The target is a VapC45 PIN-like domain-containing protein from Hyphomicrobiales, and the binder is a nanobody.

Target sequence: MKLLVDHNLSPAIARALQPLYPDHTFQALKDRFPPDTSDVDWMTELDRESGWAVLTKDLRIQSRPHERLALDRSKIVFFFLEGAWRKYSVPEAAARLIRLVPLMAKTVDIADRGRFALPINAGSKLRPHRD

Starting nanobody: DVQLQESGGGSVQAGGSLTLSCTASGLTFRRYISGWYRQAPGKERELIATIAARGFTIYKDSVQGRFIITRDNTGDNTKSTVTLQMNRLKPEDTAVYYCNTENRATGKETWGQGTRVTVSS

Modelled complex:
């Protein structure tokens, strides 16, 4: 799995996960793309390669017409950190994400696109992301 | 201030082609996104084509393969012309077409006046 950590999340998350999962790739958007790269540009760039997923807090990615059009046309899996995720410190989020990497990787292997709410607990099922 | 001048609309028979043009002037920034929207009578305005700041193009399903968006910047980047080549036009493509340019750093949008396209059977 190749996972891009969105700019609304700490780059430290990607850096913390990488040593624990050497067979996967974790990149922060801030480390991969120049400052001020638009969402349309980096989504389009990622879509040129297979196997990318994006981890994000999102609420606004779908509210802008160009981003929505890019999202609807892309073959990218999105994992959304909703609800209780927004209350966690970076270390607490990273600790939970360590346990969820296998679920995310399996999802990317099966689906070529989709928008999922990431569960708090590794034993829980993925749910479709709602607007 | 950015100003947009649209041209190229009109009437055409089904199966015909039209080219819409949108010239932006007063550009003072390098990172902008442009697109074409259309609004048919009694319908909401819809985004049908995007050209991203890095030049990638994205199309709505209803126009994919028939419409081509391109952009040509002048040498000093103070002017930009965005073109929509519309091929194999259908009566369903009848709408007012609007070009749009957005400064991606600020989110500020500029809209064209609207260009009527009528496709008769």
């Amino acid at each position: 799995m190749k996972l891009l950590v969105d700019h609304n999340l700490s780059p430290a998350i990607a850096r913390a996960l990488q040593p624990l999962y050497p067979d996967h790739t974790f990149q922060a958007l801030k480390d991969r793309f120049p400052p001020d790269t638009s969402d349309v540009d980096w989504m389009t760039e990622l879509d040129r390669e297979s196997g990318w997923a994006v981890l994000t807090k999102d609420l606004r990615i779908q509210s802008r017409p160009h981003e929505r059009l890019a999202l609807d046309r892309s073959k990218i899996v999105f994992f959304f950190l909703e609800g209780a995720w927004r209350k966690y410190s970076v270390p607490e989020a990273a600790a939970r994400l360590i346990r969820l990497v296998p679920l995310m990787a399996k999802t990317v292997d099966i689906a070529d696109r989709g928008r999922f709410a990431l569960p708090i607990n590794a034993g829980s099922k993925l749910r479709p992301h709602r607007d | 201030d950015v100003q947009l001048q649209e041209s190229g609309g009109g009437s055409v028979q089904a199966g015909g082609s039209l080219t819409l043009s949108c010239t932006a002037s007063g550009l003072t920034f390098r990172r902008y996104i442009s697109g074409w929207y259309r609004q048919a009578p009694g319908k909401e305005r819809e985004l049908i084509a995007t050209i991203a700041a890095r030049g990638f193009t994205i199309y709505k399903d209803s126009v994919q393969g028939r419409f081509i968006i391109t952009r040509d910047n002048t040498g000093d980047n103070t002017k930009s012309t965005v073109t929509l080549q519309m091929n194999r036009l259908k009566p369903e493509d009848t709408a007012v077409y609007y070009c749009n340019t957005e400064n991606r750093a600020t989110g500020k949008e500029t809209w064209g006046q609207g260009t009527r396209v009528t496709v008769s059977s």

The site has two neighboring parts. One runs from a loop bearing target P34, D36, T37 and S38 into a helix bearing V40, D41 and T44. The other runs from the loop residue R64 into a helix bearing P65, H66, E67, L69, A70 and R73. The starting nanobody meets this surface mainly through CDR2, helped by CDR1, CDR3 and the framework. Residues are numbered sequentially along each chain, not by an antibody convention. All structures and effects described here are computed, and none has been measured.

The substitution F56S, in CDR2, is predicted to bind better than the starting design. The phenylalanine lies against target T44 and R48. Serine gives up R48 but keeps T44, and it touches and hydrogen-bonds to D41. Nearby, binder R54 gains a salt bridge to target D36, although some contacts elsewhere are lost, including the salt bridge from binder E102 to target R64. A smaller side chain probably lets CDR2 settle closer to this polar stretch. This variant becomes the running best.

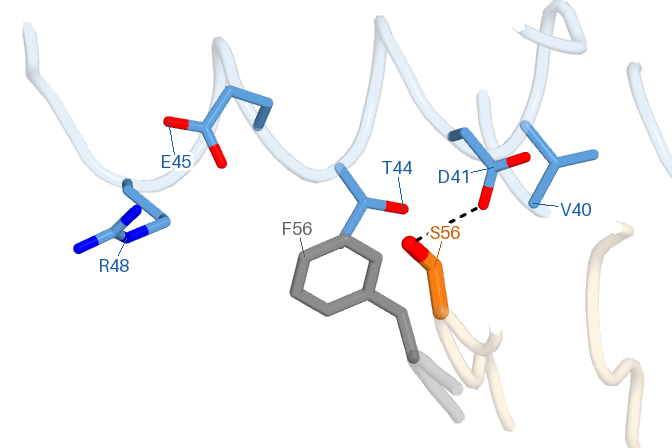
F56S beside target D41, T44 and R48, with the old side chain in gray, the new one in orange and target residues in blue. Each close-up shows one of several predicted models, with close polar atoms joined by dashes; the text goes by what most predictions agree on, which may be fewer bonds.

With S56D/I58Y, the nanobody is expected to be a far weaker binder. The model cannot place it reliably, so only the old contacts offer clues. Aspartate would bring a negative charge next to target D41, while tyrosine would have to fit a large ring where isoleucine meets L69, A70 and R73. Either repulsion or crowding could be responsible, and the pair is dropped.

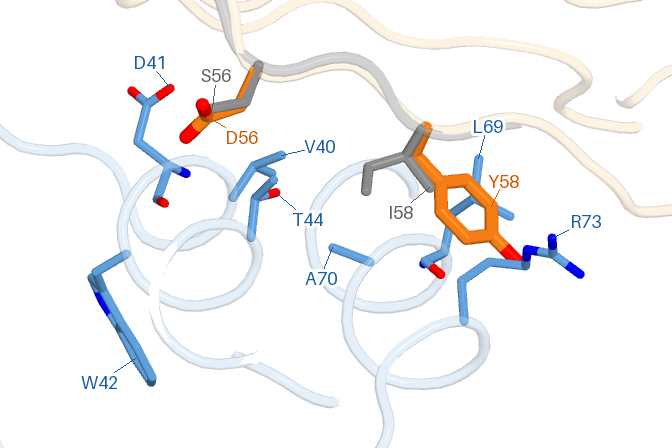
S56D/I58Y laid onto the earlier design's pose, near target D41, T44, L69, A70 and R73.

I58A is predicted to bind worse than the running best. Alanine still touches target L69 and A70 but no longer reaches R73, and the backbone of neighboring binder Y59 loses its hydrogen bond to that arginine. A methyl group seems too small to cover this patch of helix.

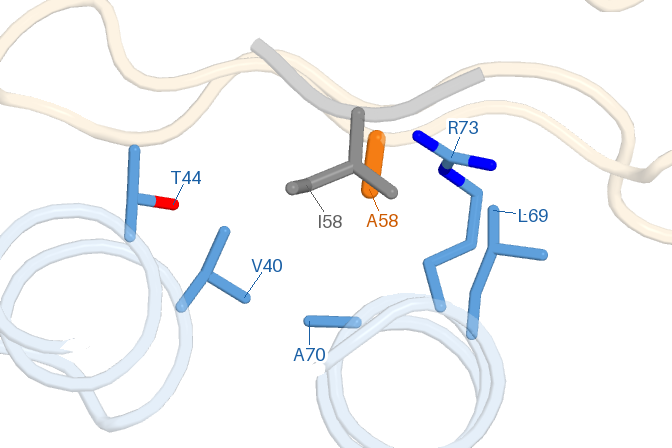
I58A facing target L69, A70 and R73.

At the same position, I58V is expected to give a stronger binder. Valine retains isoleucine's contacts with target L69, A70 and R73, and binder E102 now rests against target R64. The unchanged local contacts do not explain the gain, but valine may be a closer fit, long enough to reach R73 with less bulk to accommodate. The running best now carries F56S/I58V.

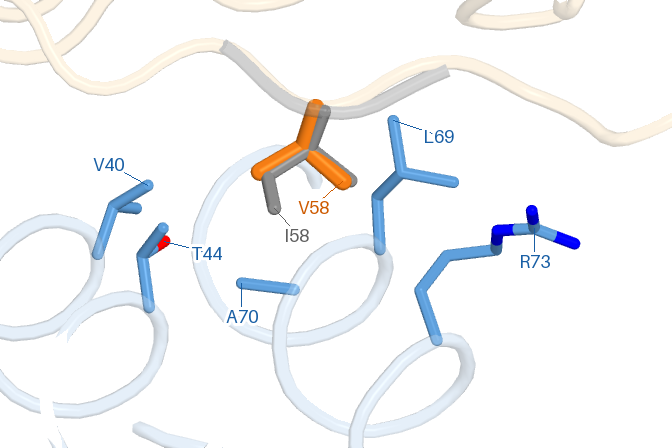
I58V with target L69, A70 and R73.

The CDR2 variant G55H is predicted to bind worse. Glycine and histidine alike only graze target D41. The differences appear in CDR3, where E102 leaves target R64 and H66 and the backbone of R104 loses a hydrogen bond to R64. Glycine permits backbone angles that other residues resist, so replacing it may alter the loop and shift the whole nanobody.

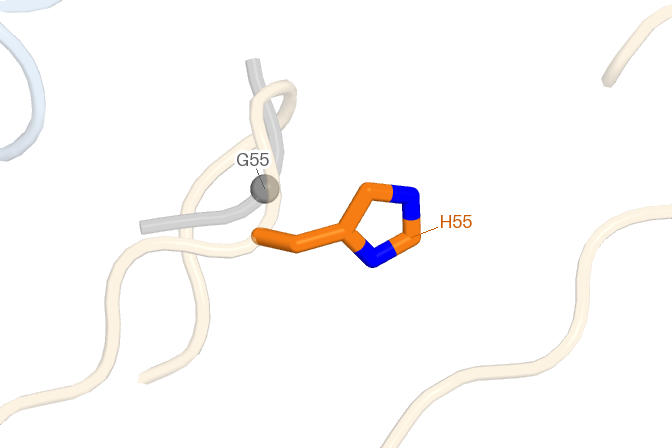
G55H, with no target residue close enough to be drawn.

N103V, in CDR3, is also expected to be a weaker binder than the running best. Asparagine only brushes target R64, and valine makes no consistent contact. Its neighbors are affected, however: E102 comes away from target R64 and H66, and R104 loses its hydrogen bond to the backbone of D36. A new salt bridge from binder R31 to target D36 evidently does not compensate. The asparagine may help shape the loop that presents these side chains.

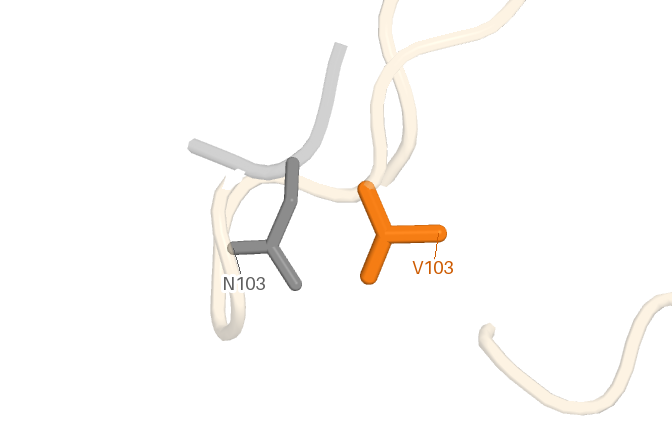
N103V, with no target residue within drawing range.

The double variant T50I/R104K is predicted to bind far worse. In CDR2, isoleucine preserves threonine's contacts with target V40 and H66 but cannot hydrogen-bond to the histidine, and binder N100 loses its bond to H66 too. In CDR3, R104 donates hydrogen bonds to the target backbone at D36 and T37, lies against D36 and S38, and bonds to R64 through its own backbone. Of these, lysine keeps only the S38 contact, and its charge sits close to the like charge of R64. Both substitutions remove polar interactions, so the loss cannot be assigned to either alone.

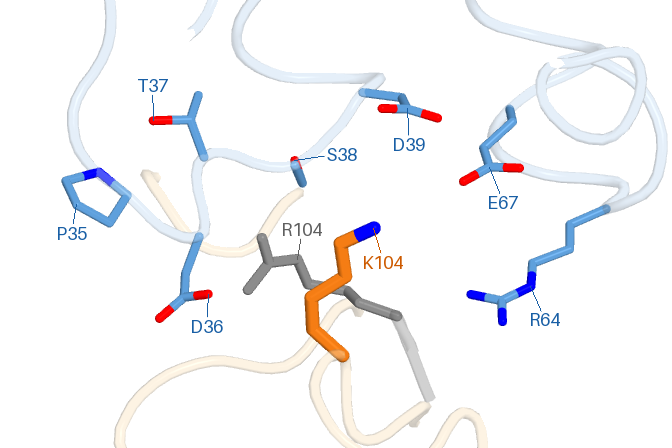
The R104K substitution of T50I/R104K, among target D36, T37, S38 and R64.

A52M is expected to make a much weaker binder. The alanine in CDR2 sits directly against target V40, and with methionine no dependable complex emerges. Although a hydrophobic side chain suits a valine neighbor, this one is probably too long for the space.

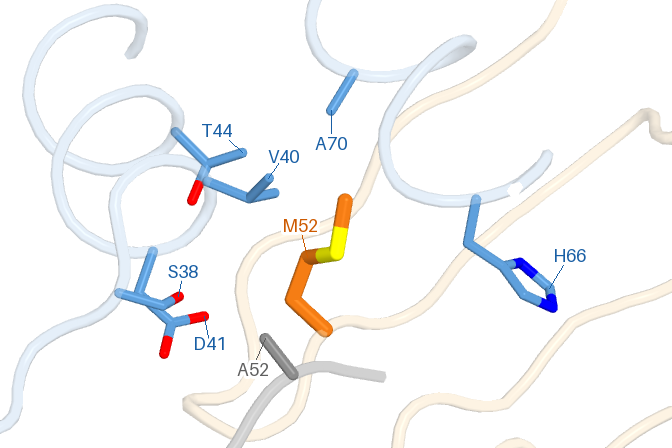
A52M near target S38, V40, D41 and H66.

For V58L/Y59Q, the prediction is worse binding. Leucine touches the same target residues as valine, L69, A70 and R73, and glutamine keeps the backbone hydrogen bond to R73. Elsewhere, binder I33 gains contact with target V40 and E102 forms a salt bridge with R64, but T50 leaves V40, R54 leaves T37 and N100 loses its bond to H66. A differently branched side chain at position 58 could tilt the interface, though an effect of the glutamine cannot be excluded.

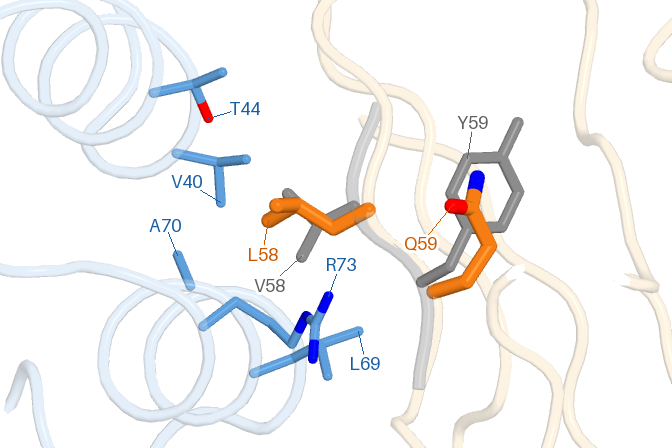
V58L/Y59Q beside target L69, A70 and R73.

S56A is predicted to bind about as well as the running best. Alanine loses the side-chain hydrogen bond to target D41, but keeps the backbone bond and the contacts with D41 and T44. The hydroxyl thus appears dispensable, which suggests that F56S helps mainly by removing bulk. Serine is retained.

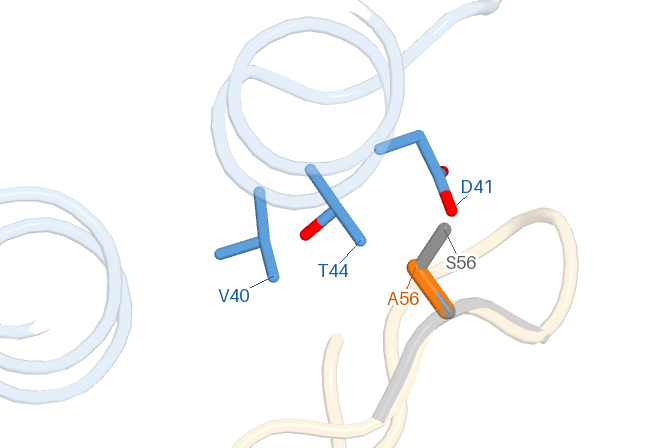
S56A next to target V40, D41 and T44.

Y59V likewise leaves predicted binding essentially unchanged. This position bonds to target R73 through its backbone, which valine supplies as well as tyrosine does. Binder K60 and D61 gain contact with target L69 and R73, respectively, while R54 leaves T37 and E102 leaves R64 and H66. Losing those E102 contacts is therefore not always costly, and may not be what weakens G55H and N103V in the model. Tyrosine stays.

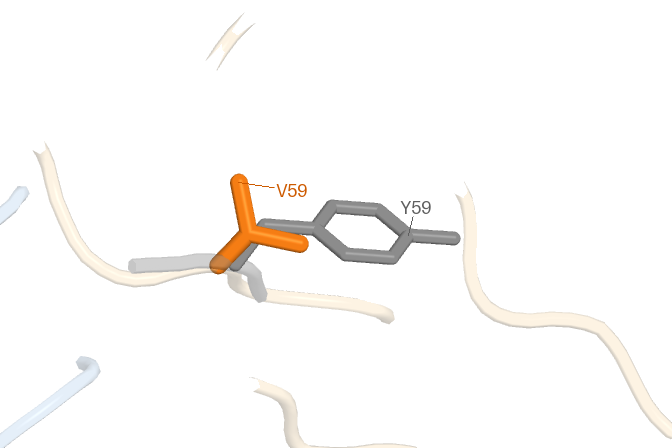
Y59V, with no target residue near enough to appear.

The CDR1 variant G35W is expected to be a far weaker binder. Glycine lies just within reach of target H66, and with tryptophan the model finds no convincing arrangement of the partners. The absence of a side chain probably leaves room for the histidine, which a large ring would crowd out.

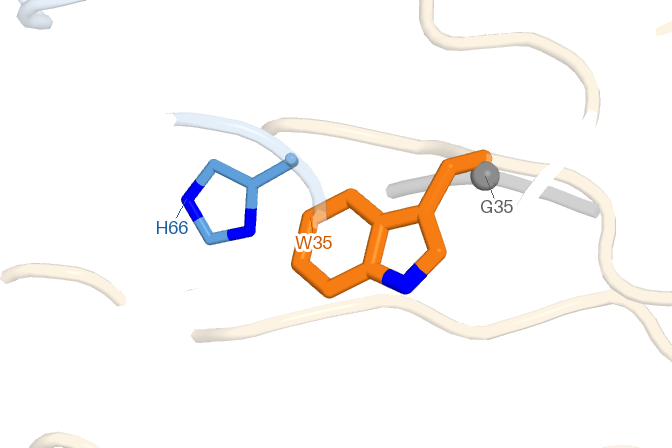
G35W and target H66.

I33V, also in CDR1, is predicted to bind much as the running best does. Isoleucine touches target S38 and H66, whereas the shorter valine touches only H66. The S38 contact seems to contribute little, and the substitution is not carried forward.

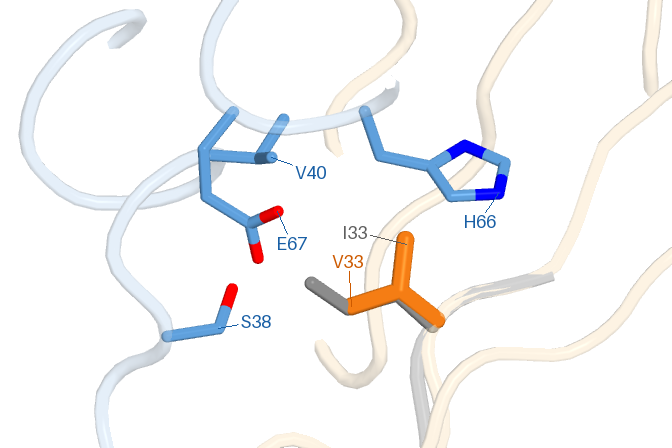
I33V near target S38, V40 and H66.

The pair I33L/A52T is predicted to bind better. Leucine, like valine, keeps target H66 and releases S38. Threonine retains alanine's contact with target V40 and adds both contact and a hydrogen bond with D41. Binder T50 loses touch with V40, and R54 loses its contact with P34 and its backbone bond to D41. Threonine's methyl and hydroxyl groups plausibly suit a spot where a valine adjoins an aspartate, but neither substitution is tested alone, so the credit is shared. Both join the running best.

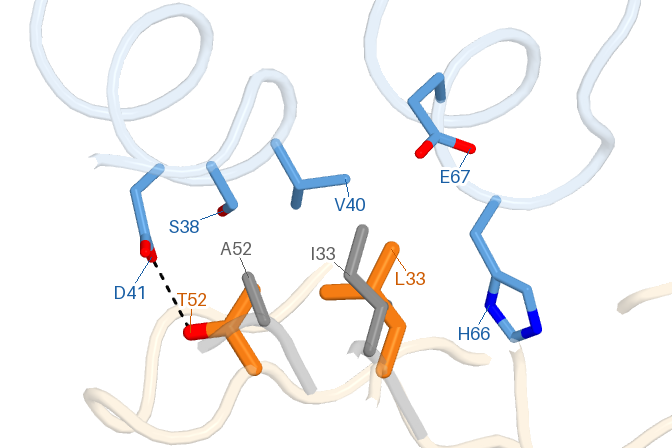
I33L/A52T with target S38, V40, D41 and H66.

E102L, in CDR3, is expected to yield a weaker binder. This may be surprising, since leucine keeps the contacts with target R64 and H66 and removes a negative charge near E67. However, binder R30 loses a salt bridge to target D36, T50 its hydrogen bond to H66, and R54 its contact with T37. The glutamate's attraction to R64 may outweigh its repulsion from E67 and help hold the nanobody in position.

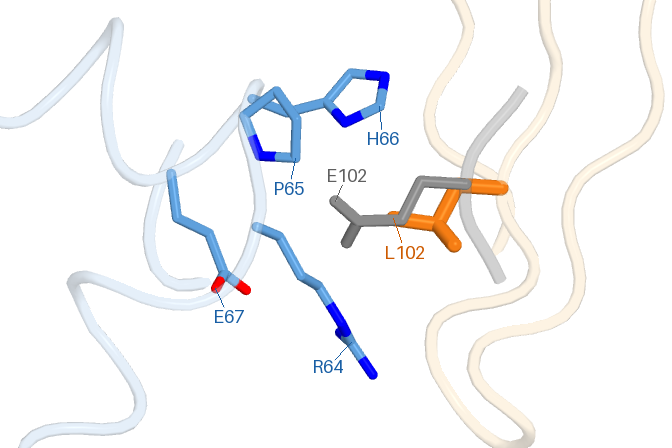
E102L beside target R64, H66 and E67.

With E109S, the nanobody is predicted to bind about equally well. The CDR3 glutamate rests against target P65, while serine makes no lasting contact. That contact appears to matter little, and glutamate remains.

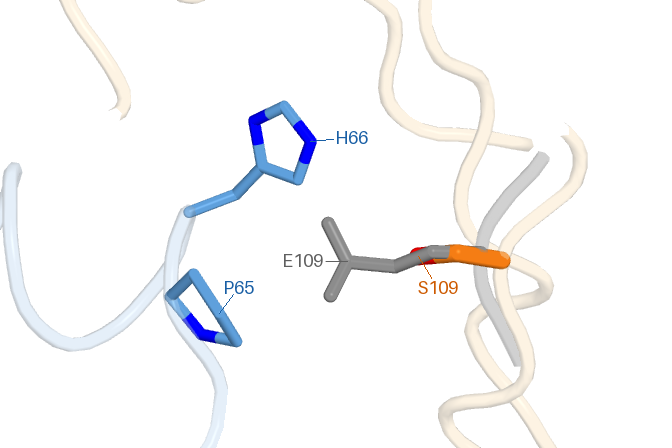
E109S near target P65 and H66.

The best design overall carries I33L/A52T/F56S/I58V. Its interface is modelled with confidence, and it is predicted to bind far better than the starting nanobody.

Final nanobody: DVQLQESGGGSVQAGGSLTLSCTASGLTFRRYLSGWYRQAPGKERELIATITARGSTVYKDSVQGRFIITRDNTGDNTKSTVTLQMNRLKPEDTAVYYCNTENRATGKETWGQGTRVTVSS

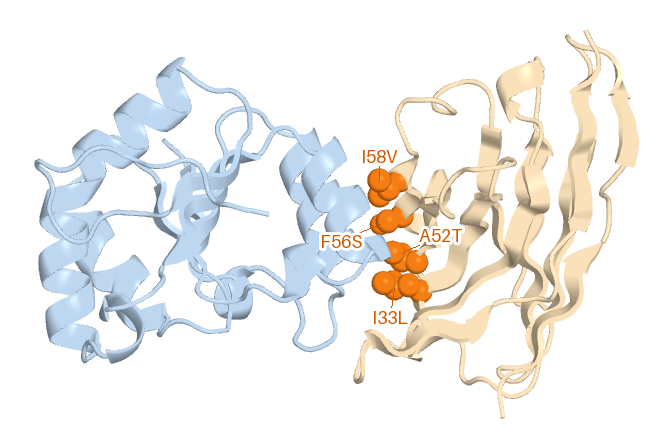
The final complex, with the target in pale blue, the binder in pale orange and the side chains that differ from the start as orange spheres.

The predictions favor a binder that presents compact side chains to this target's two helices. In CDR2, position 56 suits a small, uncharged residue, serine or alanine, against target D41 and T44. Position 58 does best with valine against L69, A70 and R73. Position 52 accepts alanine or, in the best design, threonine, which meets both V40 and D41. Target H66 is surrounded by an aliphatic residue at binder position 33, framework L47, and hydrogen bonds from T50 and N100.

Around this center, the best model pairs binder R30 and R54 with target D36, and binder D61 with target R73. Binder E102 lies beside target R64, and R104 bonds to the backbone of the D36 loop. Positions 59 and 109 tolerate valine and serine, respectively. The predictions argue against long or bulky side chains at binder positions 35, 52 and 56, alanine at 58, histidine at 55, valine at 103 and leucine at 102. They also disfavor S56D/I58Y, V58L/Y59Q and T50I/R104K, although the share of each substitution in those pairs is unresolved.